A tryptophan in a loop is the most distinctive residue of the binding site on the target, a limonene-1,2-epoxide hydrolase domain-containing protein from Alphaproteobacteria. It shares the site with hydrophobic and charged side chains from helices, strands and other loops. The binder is a nanobody of 122 residues, numbered sequentially rather than by an antibody scheme. Every structure and every shift in binding described here comes from computation, not experiment.

Target sequence: MSVEAEAKIREFLSVFHTGSLDTKQLSSYFSESATYLHRARHAEPLRGRSAIIEELEQQFTRYSDCACQIHAIASTDRQVFTERTDEVVMRRDGKRVSVLLCGIFDLDMEYRITNWREYWDMDDVLKQTSDVGA

Starting nanobody: QVQLQESGGGLVQAGGSLRLSCAVSGSTDNIYVTGWYRQAPGKQREFVASIKDDGSINYRDSVKGRFTISRDNAKNTVYLQMNSLKPEDTAVYYCNAVVVEGAGPLSYDYYWGQGTQVTVSS

Co-folded model of the target and the binder:
């Protein structure tokens, strides 16, 4: 259990509750060689801090104000596990979308993210964002 | 980006059959689901059938047993075989694809074809 690791991840997740990202601040949370796995079994992980920041900027062209609601958090020395609901506002129509997910963060000795993995349900998200009830 | 082109619509008598085709072109590697929707005059567009990249298939209850969705990966084409057609099946039928465009649960776009008219006379 690491109180400091958990606090760092709570702080990181709070960065997304905004109308526009501060990418300099966001960069400071990642090691240079960090990886981000965003869809298990469906995509290669993103590799490198710069690639991750670029991806997060692209995500923020689609939504804003991610209110990350942590339902459970647990840690080992350098790994943090979160069960969350991330609620966002879609820019195209102002709809609120609720994403249920589990996020796992590996940290280095300086508490920077070295590996970030997220697990979520695509069909659940599509049901909320479809104009035709798909 | 993908483009969707429907074909196969037309006029048919009740009890007849039609086969709709949706040719998919462009960047097809990240298609999550392809499907068919329909819209009758004065009504909202409604789901008909879908096929996911993993092969799982869903149907609207009112077409189950009469319609069959299938995919030919070599031709990048999705088909809707419509049997035992009824006047209430009359609509413009649209092909739709959901394409993953990046990381995260909200990084996708919807693509639509132009639609093809199906008219079922009694």

Each design modifies the parent sequence, meaning the best one found up to that point.

## Design 1: Y32R, D53E

Y32R replaces a CDR1 tyrosine that rests on target Met122 and Leu126 and hydrogen-bonds to Asp123, while D53E lengthens a CDR2 residue that grazes target His42. The design is expected to be a far weaker binder. No reliable pose emerges, so the loss of the tyrosine's contacts is only a possible cause.

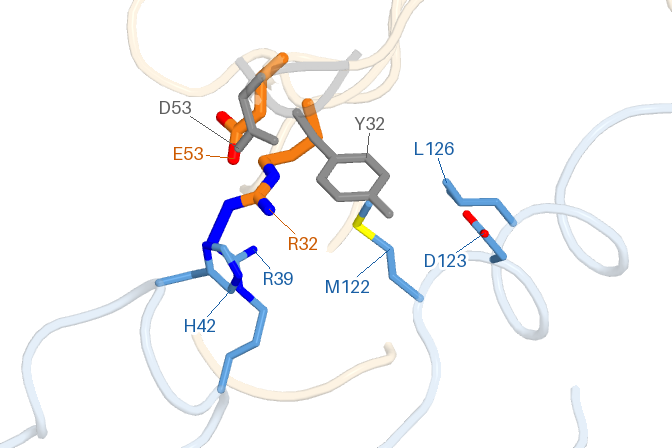
Y32R and D53E near target His42, Met122 and Asp123, with old side chains gray, new ones orange and target residues blue. Throughout, dashed lines are the polar contacts of just the one model drawn; the text goes by what most predictions agree on, which may be fewer bonds.

## Design 2: V98M, G104I, P105W, Y108F

In CDR3, Val98 contacts target Leu126, Gly104 skims Glu55 and its surroundings, Pro105 lies against Val99 and Trp120, and Tyr108 hydrogen-bonds to Thr129. With all four replaced, the modelled interface deteriorates sharply. The nanobody cannot be placed with confidence; three enlarged residues may overcrowd the site.

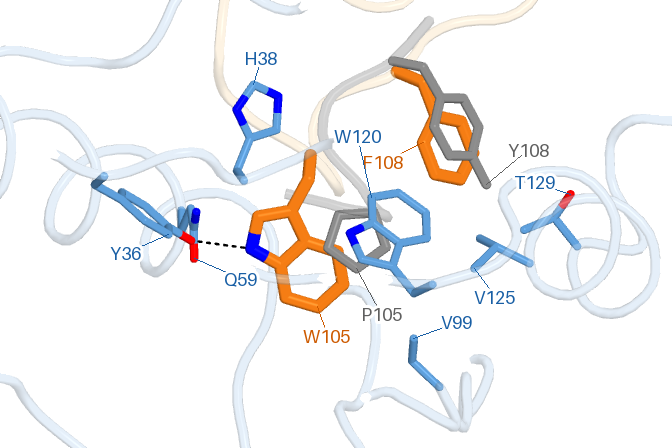
P105W and Y108F with target Val99, Trp120 and Thr129.

## Design 3: Y108F

Y108F alone removes the hydroxyl from a tyrosine that covers target Met122, Val125 and Leu126, hydrogen-bonds to Thr129 and binds Arg62 through its backbone. This is expected to hurt. Phe108 keeps the packing but loses both hydrogen bonds, the likely cost, and binder Leu106 slips off target Val125.

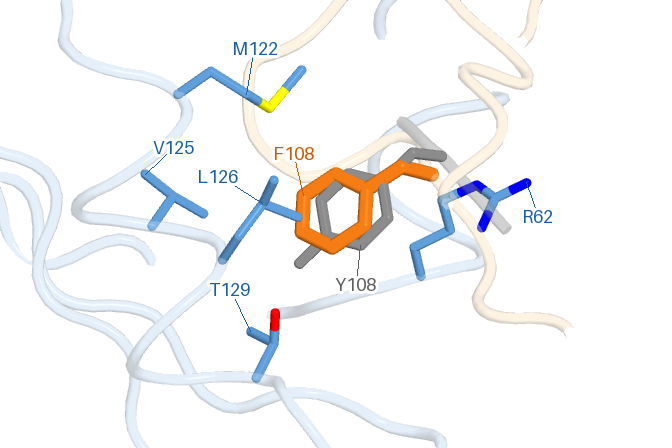
Y108F with target Arg62, Leu126 and Thr129.

## Design 4: V100I

V100I enlarges a CDR3 valine in marginal contact with target Arg39 and Met122. Predicted binding is essentially unchanged, and the substitution is not kept. Ile100 settles against both residues and binder Glu101 reaches target Arg62, apparently to little benefit.

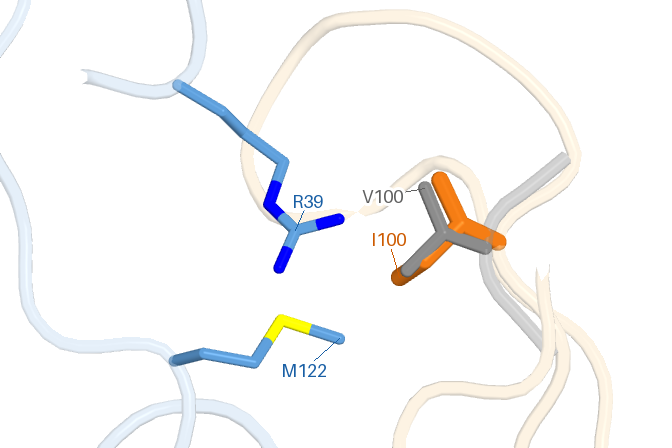
V100I with target Arg39 and Met122.

## Design 5: P105V

P105V exchanges the CDR3 proline that sits on target Val99 and Trp120. The variant is predicted to bind more weakly. Val105 retains both partners and adds target Val125, which binder Leu106 gives up. Proline's ring restricts the backbone, so its value may lie in shaping the loop.

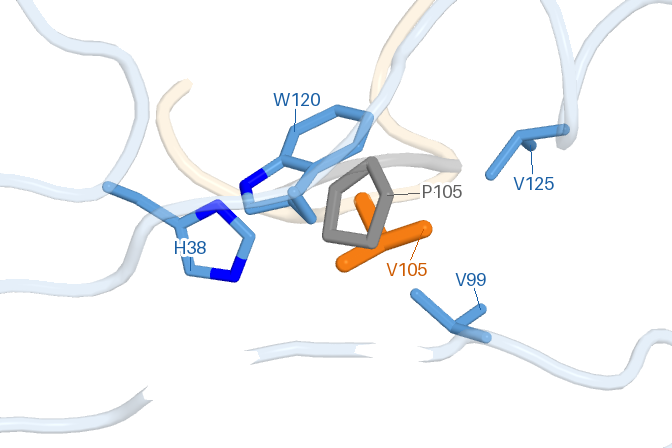
P105V with target Val99, Trp120 and Val125.

## Design 6: I57T, L106E, Y108H, Y110R

Ile57 in CDR2 has no lasting target contact. In CDR3, Leu106 occupies a hydrophobic patch of target Tyr63, Val88, Met90, Val97 and Val125, Tyr108 lies along the helix bearing Thr129, and Tyr110 touches Ser130. Substituting all four leaves the modelled interface about as good as before, and the parent sequence stands.

Glu106 trades the valines for target Gln59 and Arg62, a friendlier setting for a carboxylate. His108 and Arg110 both hydrogen-bond to target Thr129, and Arg110 also binds the Leu126 backbone. Polar gains may offset lost packing.

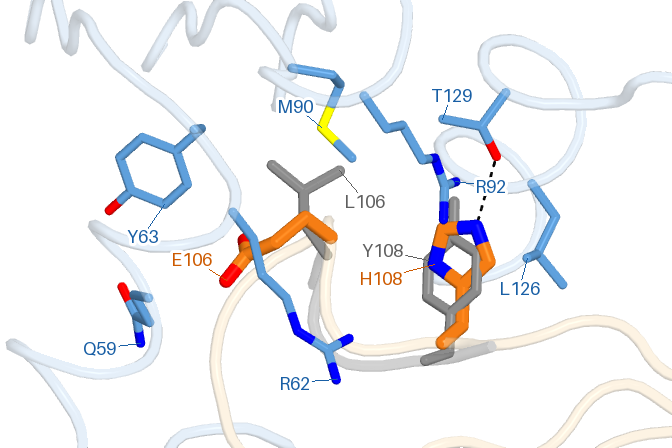
L106E and Y108H with target Arg62, Tyr63 and Thr129.

## Design 7: E101K, L106F

E101K reverses a CDR3 charge that brushes target Arg62, and L106F enlarges the leucine in the hydrophobic patch. The pair is expected neither to help nor to hurt, and is set aside. Phe106 extends to target Asp86, Ser98 and Val99, while Lys101 stays peripheral. Binder Tyr108 and Asp109 lose their bonds to target Arg62, with Asp109 turning to Arg92, so contacts seem mainly to be exchanged.

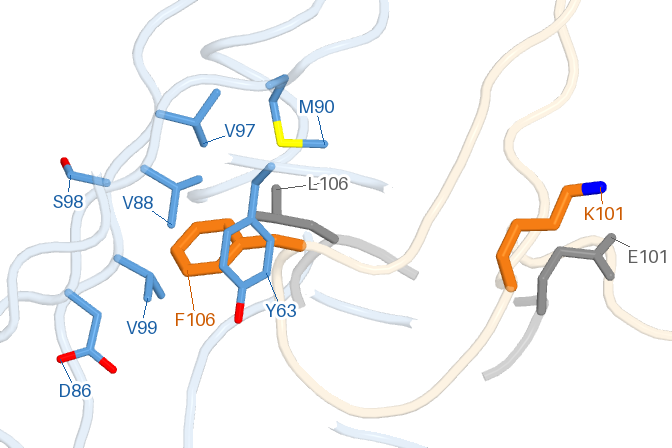
L106F and E101K with target Tyr63, Val88 and Val99.

## Design 8: Y108E

Y108E puts a carboxylate in place of the ring covering target Met122, Val125 and Leu126. A weaker binder is expected. Glu108 still hydrogen-bonds to Thr129, but of those three it touches only Leu126, and binder positions 108 and 109 both lose their bonds to target Arg62. The Thr129 bond alone appears insufficient on this hydrophobic helix face.

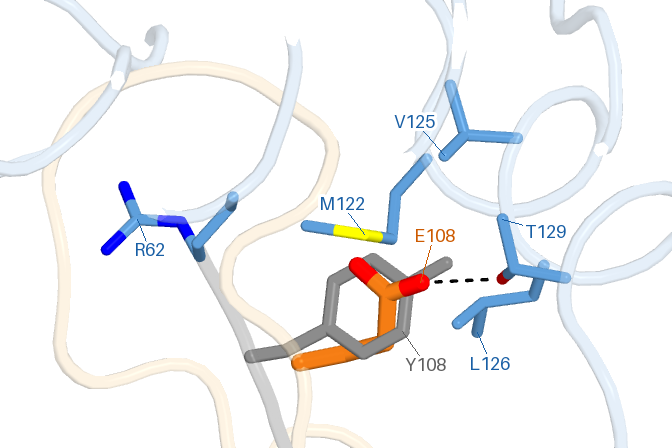
Y108E with target Met122, Val125, Leu126 and Thr129.

## Design 9: V100I, A103P

V100I returns at the edge of the interface, together with A103P in CDR3. The alanine contacts target His38 and Glu55, and its backbone hydrogen-bonds to Glu55 and Gln59. The modelled interface improves, and both substitutions enter the parent sequence.

Pro103 nestles against target Tyr36, Leu46 and Glu55, and Ile100 against Arg41 and His42. Binder Asp53 gains a salt bridge to target Arg41, and Ser107 a hydrogen bond to Glu55. Since V100I alone is neutral, proline is the likelier contributor, perhaps by stiffening the loop in a favorable shape.

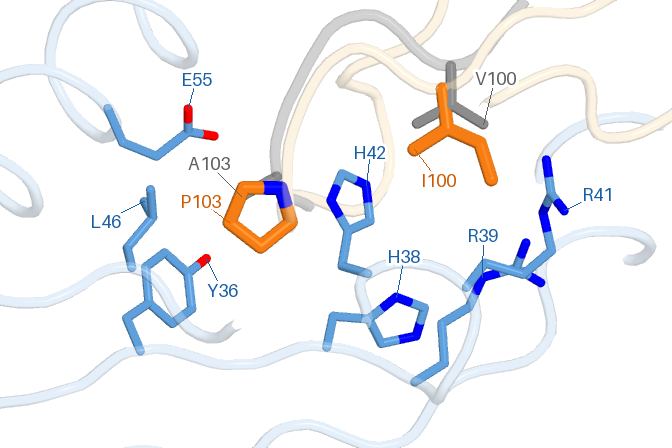
A103P and V100I with target Tyr36, Arg41, Leu46 and Glu55.

## Design 10: G102F

G102F adds a ring where a CDR3 glycine just reaches target His42 and Glu55. The nanobody is predicted to bind much more weakly. Phe102 meets target Arg62, but binder Asp53 and Ile100 leave Arg41, and Pro103 leaves Tyr36. The loop probably depends on glycine's small size or backbone freedom.

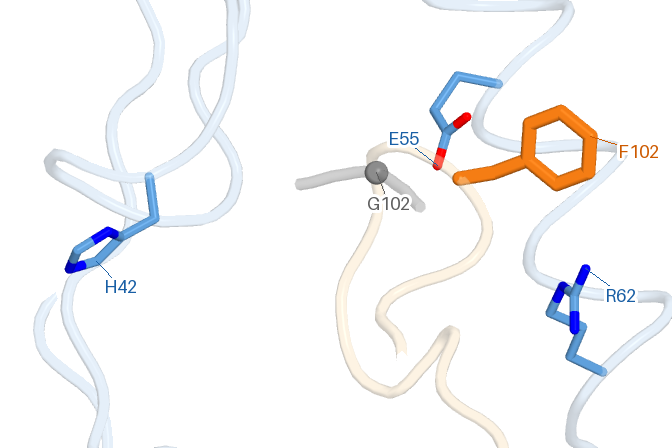
G102F with target His42, Glu55 and Arg62.

## Design 11: I100V, G102R

I100V shortens the side chain lying on target Arg41 and His42, and G102R replaces the same lightly engaged glycine. Together they are expected to hurt badly. Arg102 makes a backbone hydrogen bond to target His38 but brings positive charge close to Arg62, and the polar contacts of binder Asp53 with Arg41, Ser107 with Glu55 and Tyr108 with Arg62 disappear. Repulsion may compound the loss of glycine.

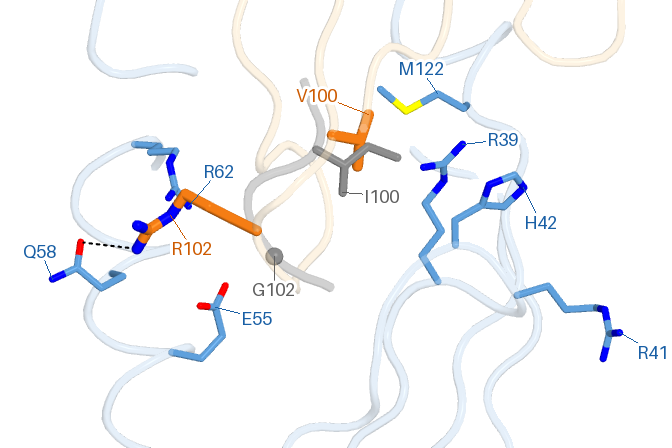
I100V and G102R with target Arg41, His42 and Arg62.

## Design 12: G104L, Y108R

G104L adds bulk where the binder passes close to target Tyr36, Glu55, Gln59 and Trp120, while Y108R removes the ring from Met122, Val125 and Leu126. The modelled interface deteriorates severely. There is no dependable pose to explain why, though crowding at position 104 would also fit design 2.

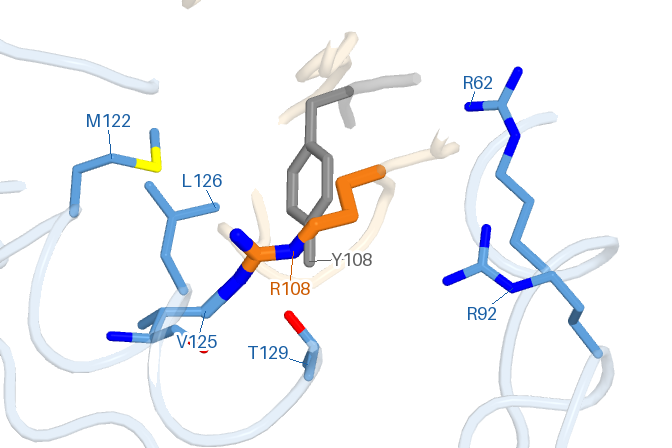
Y108R with target Arg62, Met122 and Leu126.

## Design 13: Y110R

Y110R replaces a CDR3 tyrosine that now only grazes target Leu126, Thr129 and Ser130. This design is predicted to bind more tightly and becomes the parent sequence. Arg110 hydrogen-bonds to the Leu126 backbone, although binder Tyr108 loses target Val125. A long, flexible donor plausibly suits a carbonyl near the end of a helix.

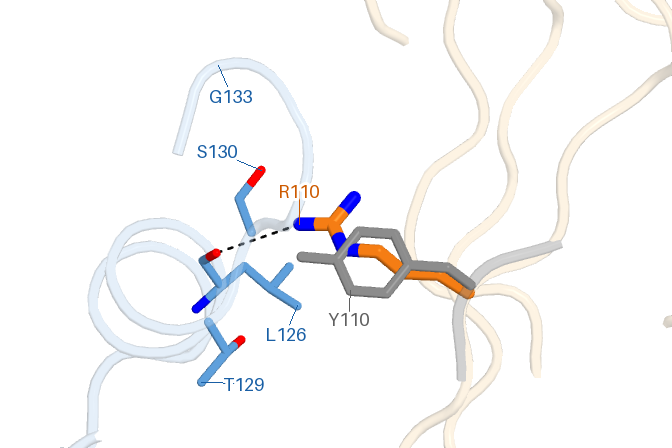
Y110R with target Leu126, Thr129 and Ser130.

## Design 14: P103A, L106F, Y108H, R110Y

P103A removes the proline from target Tyr36, Leu37, Leu46 and Glu55, and R110Y removes the arginine from Leu126. L106F alters the residue on target Tyr63 and Met90, and Y108H the one on Met122, Leu126 and Thr129. The result is expected to be a weaker binder.

Phe106 packs broadly and Tyr110 forms hydrogen bonds of its own, but binder Ser107 loses target Glu55 and Asp109 loses Arg62. Undoing two earlier gains may be responsible, though no substitution is isolated.

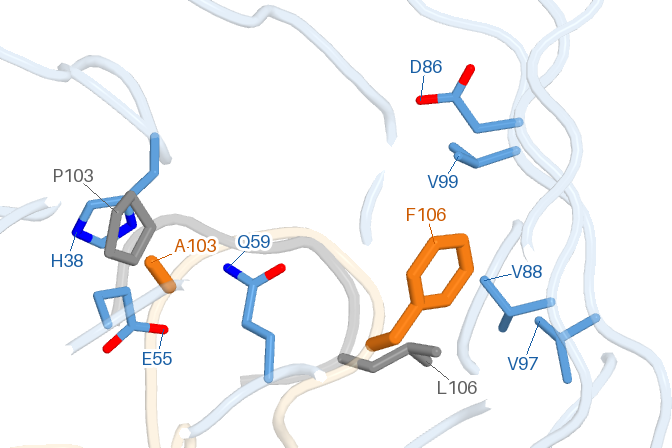
L106F and P103A with target His38, Glu55, Val88 and Val99.

## Design 15: V33K, E101R, L106F, Y108F

Val33 in CDR1 makes no persistent contact, and Glu101 only skirts target Glu55 and Arg62. Binder Leu106 rests on Tyr63 and Met90, while Tyr108 covers Met122 and Leu126 and bonds to Arg62 and Thr129. With these four substituted, the design is expected to be a stronger binder, and all are carried forward.

Lys33 forms a salt bridge with target Asp123, Phe106 spreads across the hydrophobic patch, and Arg101 remains peripheral. Unlike in design 3, Phe108 keeps its backbone bond to target Arg62, and binder Arg110 now bonds to Thr129, possibly making the tyrosine hydroxyl dispensable. The gain cannot be assigned to any one substitution.

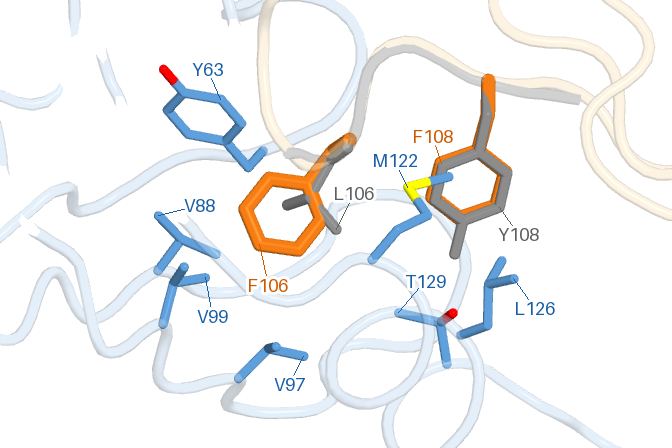
L106F and Y108F with target Tyr63, Val88, Met122 and Thr129.

## Design 16: I100V

I100V trims an isoleucine now in faint contact with target Arg41 and Met122. Predicted binding holds steady, so the parent sequence keeps Ile100. Val100 lies against Arg41, and, as in design 4, the two side chains seem interchangeable.

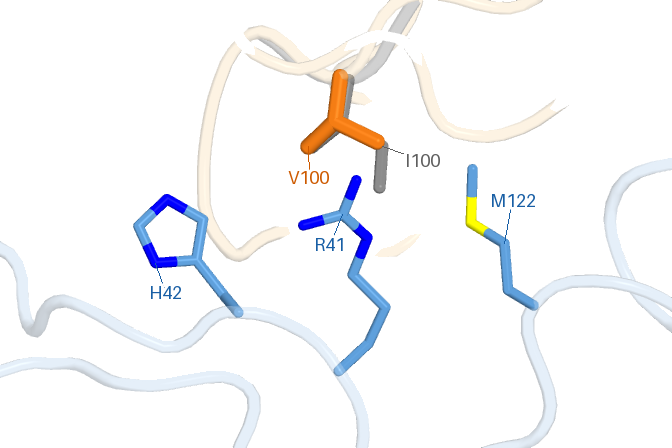
I100V with target Arg41, His42 and Met122.

## What the target asks of a binder

Design 15 is the best overall, differing from the start by V33K, V100I, E101R, A103P, L106F, Y108F and Y110R. Its interface is modelled with confidence, and it is predicted to bind far more tightly than the starting nanobody.

Final sequence: QVQLQESGGGLVQAGGSLRLSCAVSGSTDNIYKTGWYRQAPGKQREFVASIKDDGSINYRDSVKGRFTISRDNAKNTVYLQMNSLKPEDTAVYYCNAVVIRGPGPFSFDRYWGQGTQVTVSS

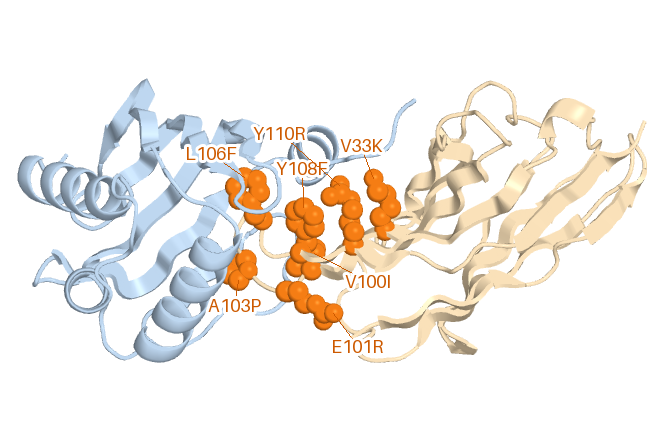
The final complex, with the target pale blue, the binder pale orange and side chains that differ from the start as orange spheres.

The predictions favor an interface carried by CDR3, with Pro103 against target Tyr36 and Leu46 and Pro105 against Val99 and Trp120. Binder position 108 does best with an aromatic ring on target Met122 and Leu126, provided that it or Arg110 hydrogen-bonds to Thr129; Arg110 also holds the Leu126 backbone. Phenylalanine at 106 covers the hydrophobic patch in the best design, although that position appears tolerant. Around this core, the favored model matches charges: binder Lys33 and Lys52 with target Asp123, which binder Tyr32 also hydrogen-bonds, Asp53 with Arg41, and Asp109 with Arg62.

The predictions argue against bulky replacements for binder Gly102, valine at 105 and glutamate at 108. With less certainty, because these substitutions occur only in combination, they also disfavor enlarging Gly104, placing arginine at 108, and replacing Tyr32 and Asp53.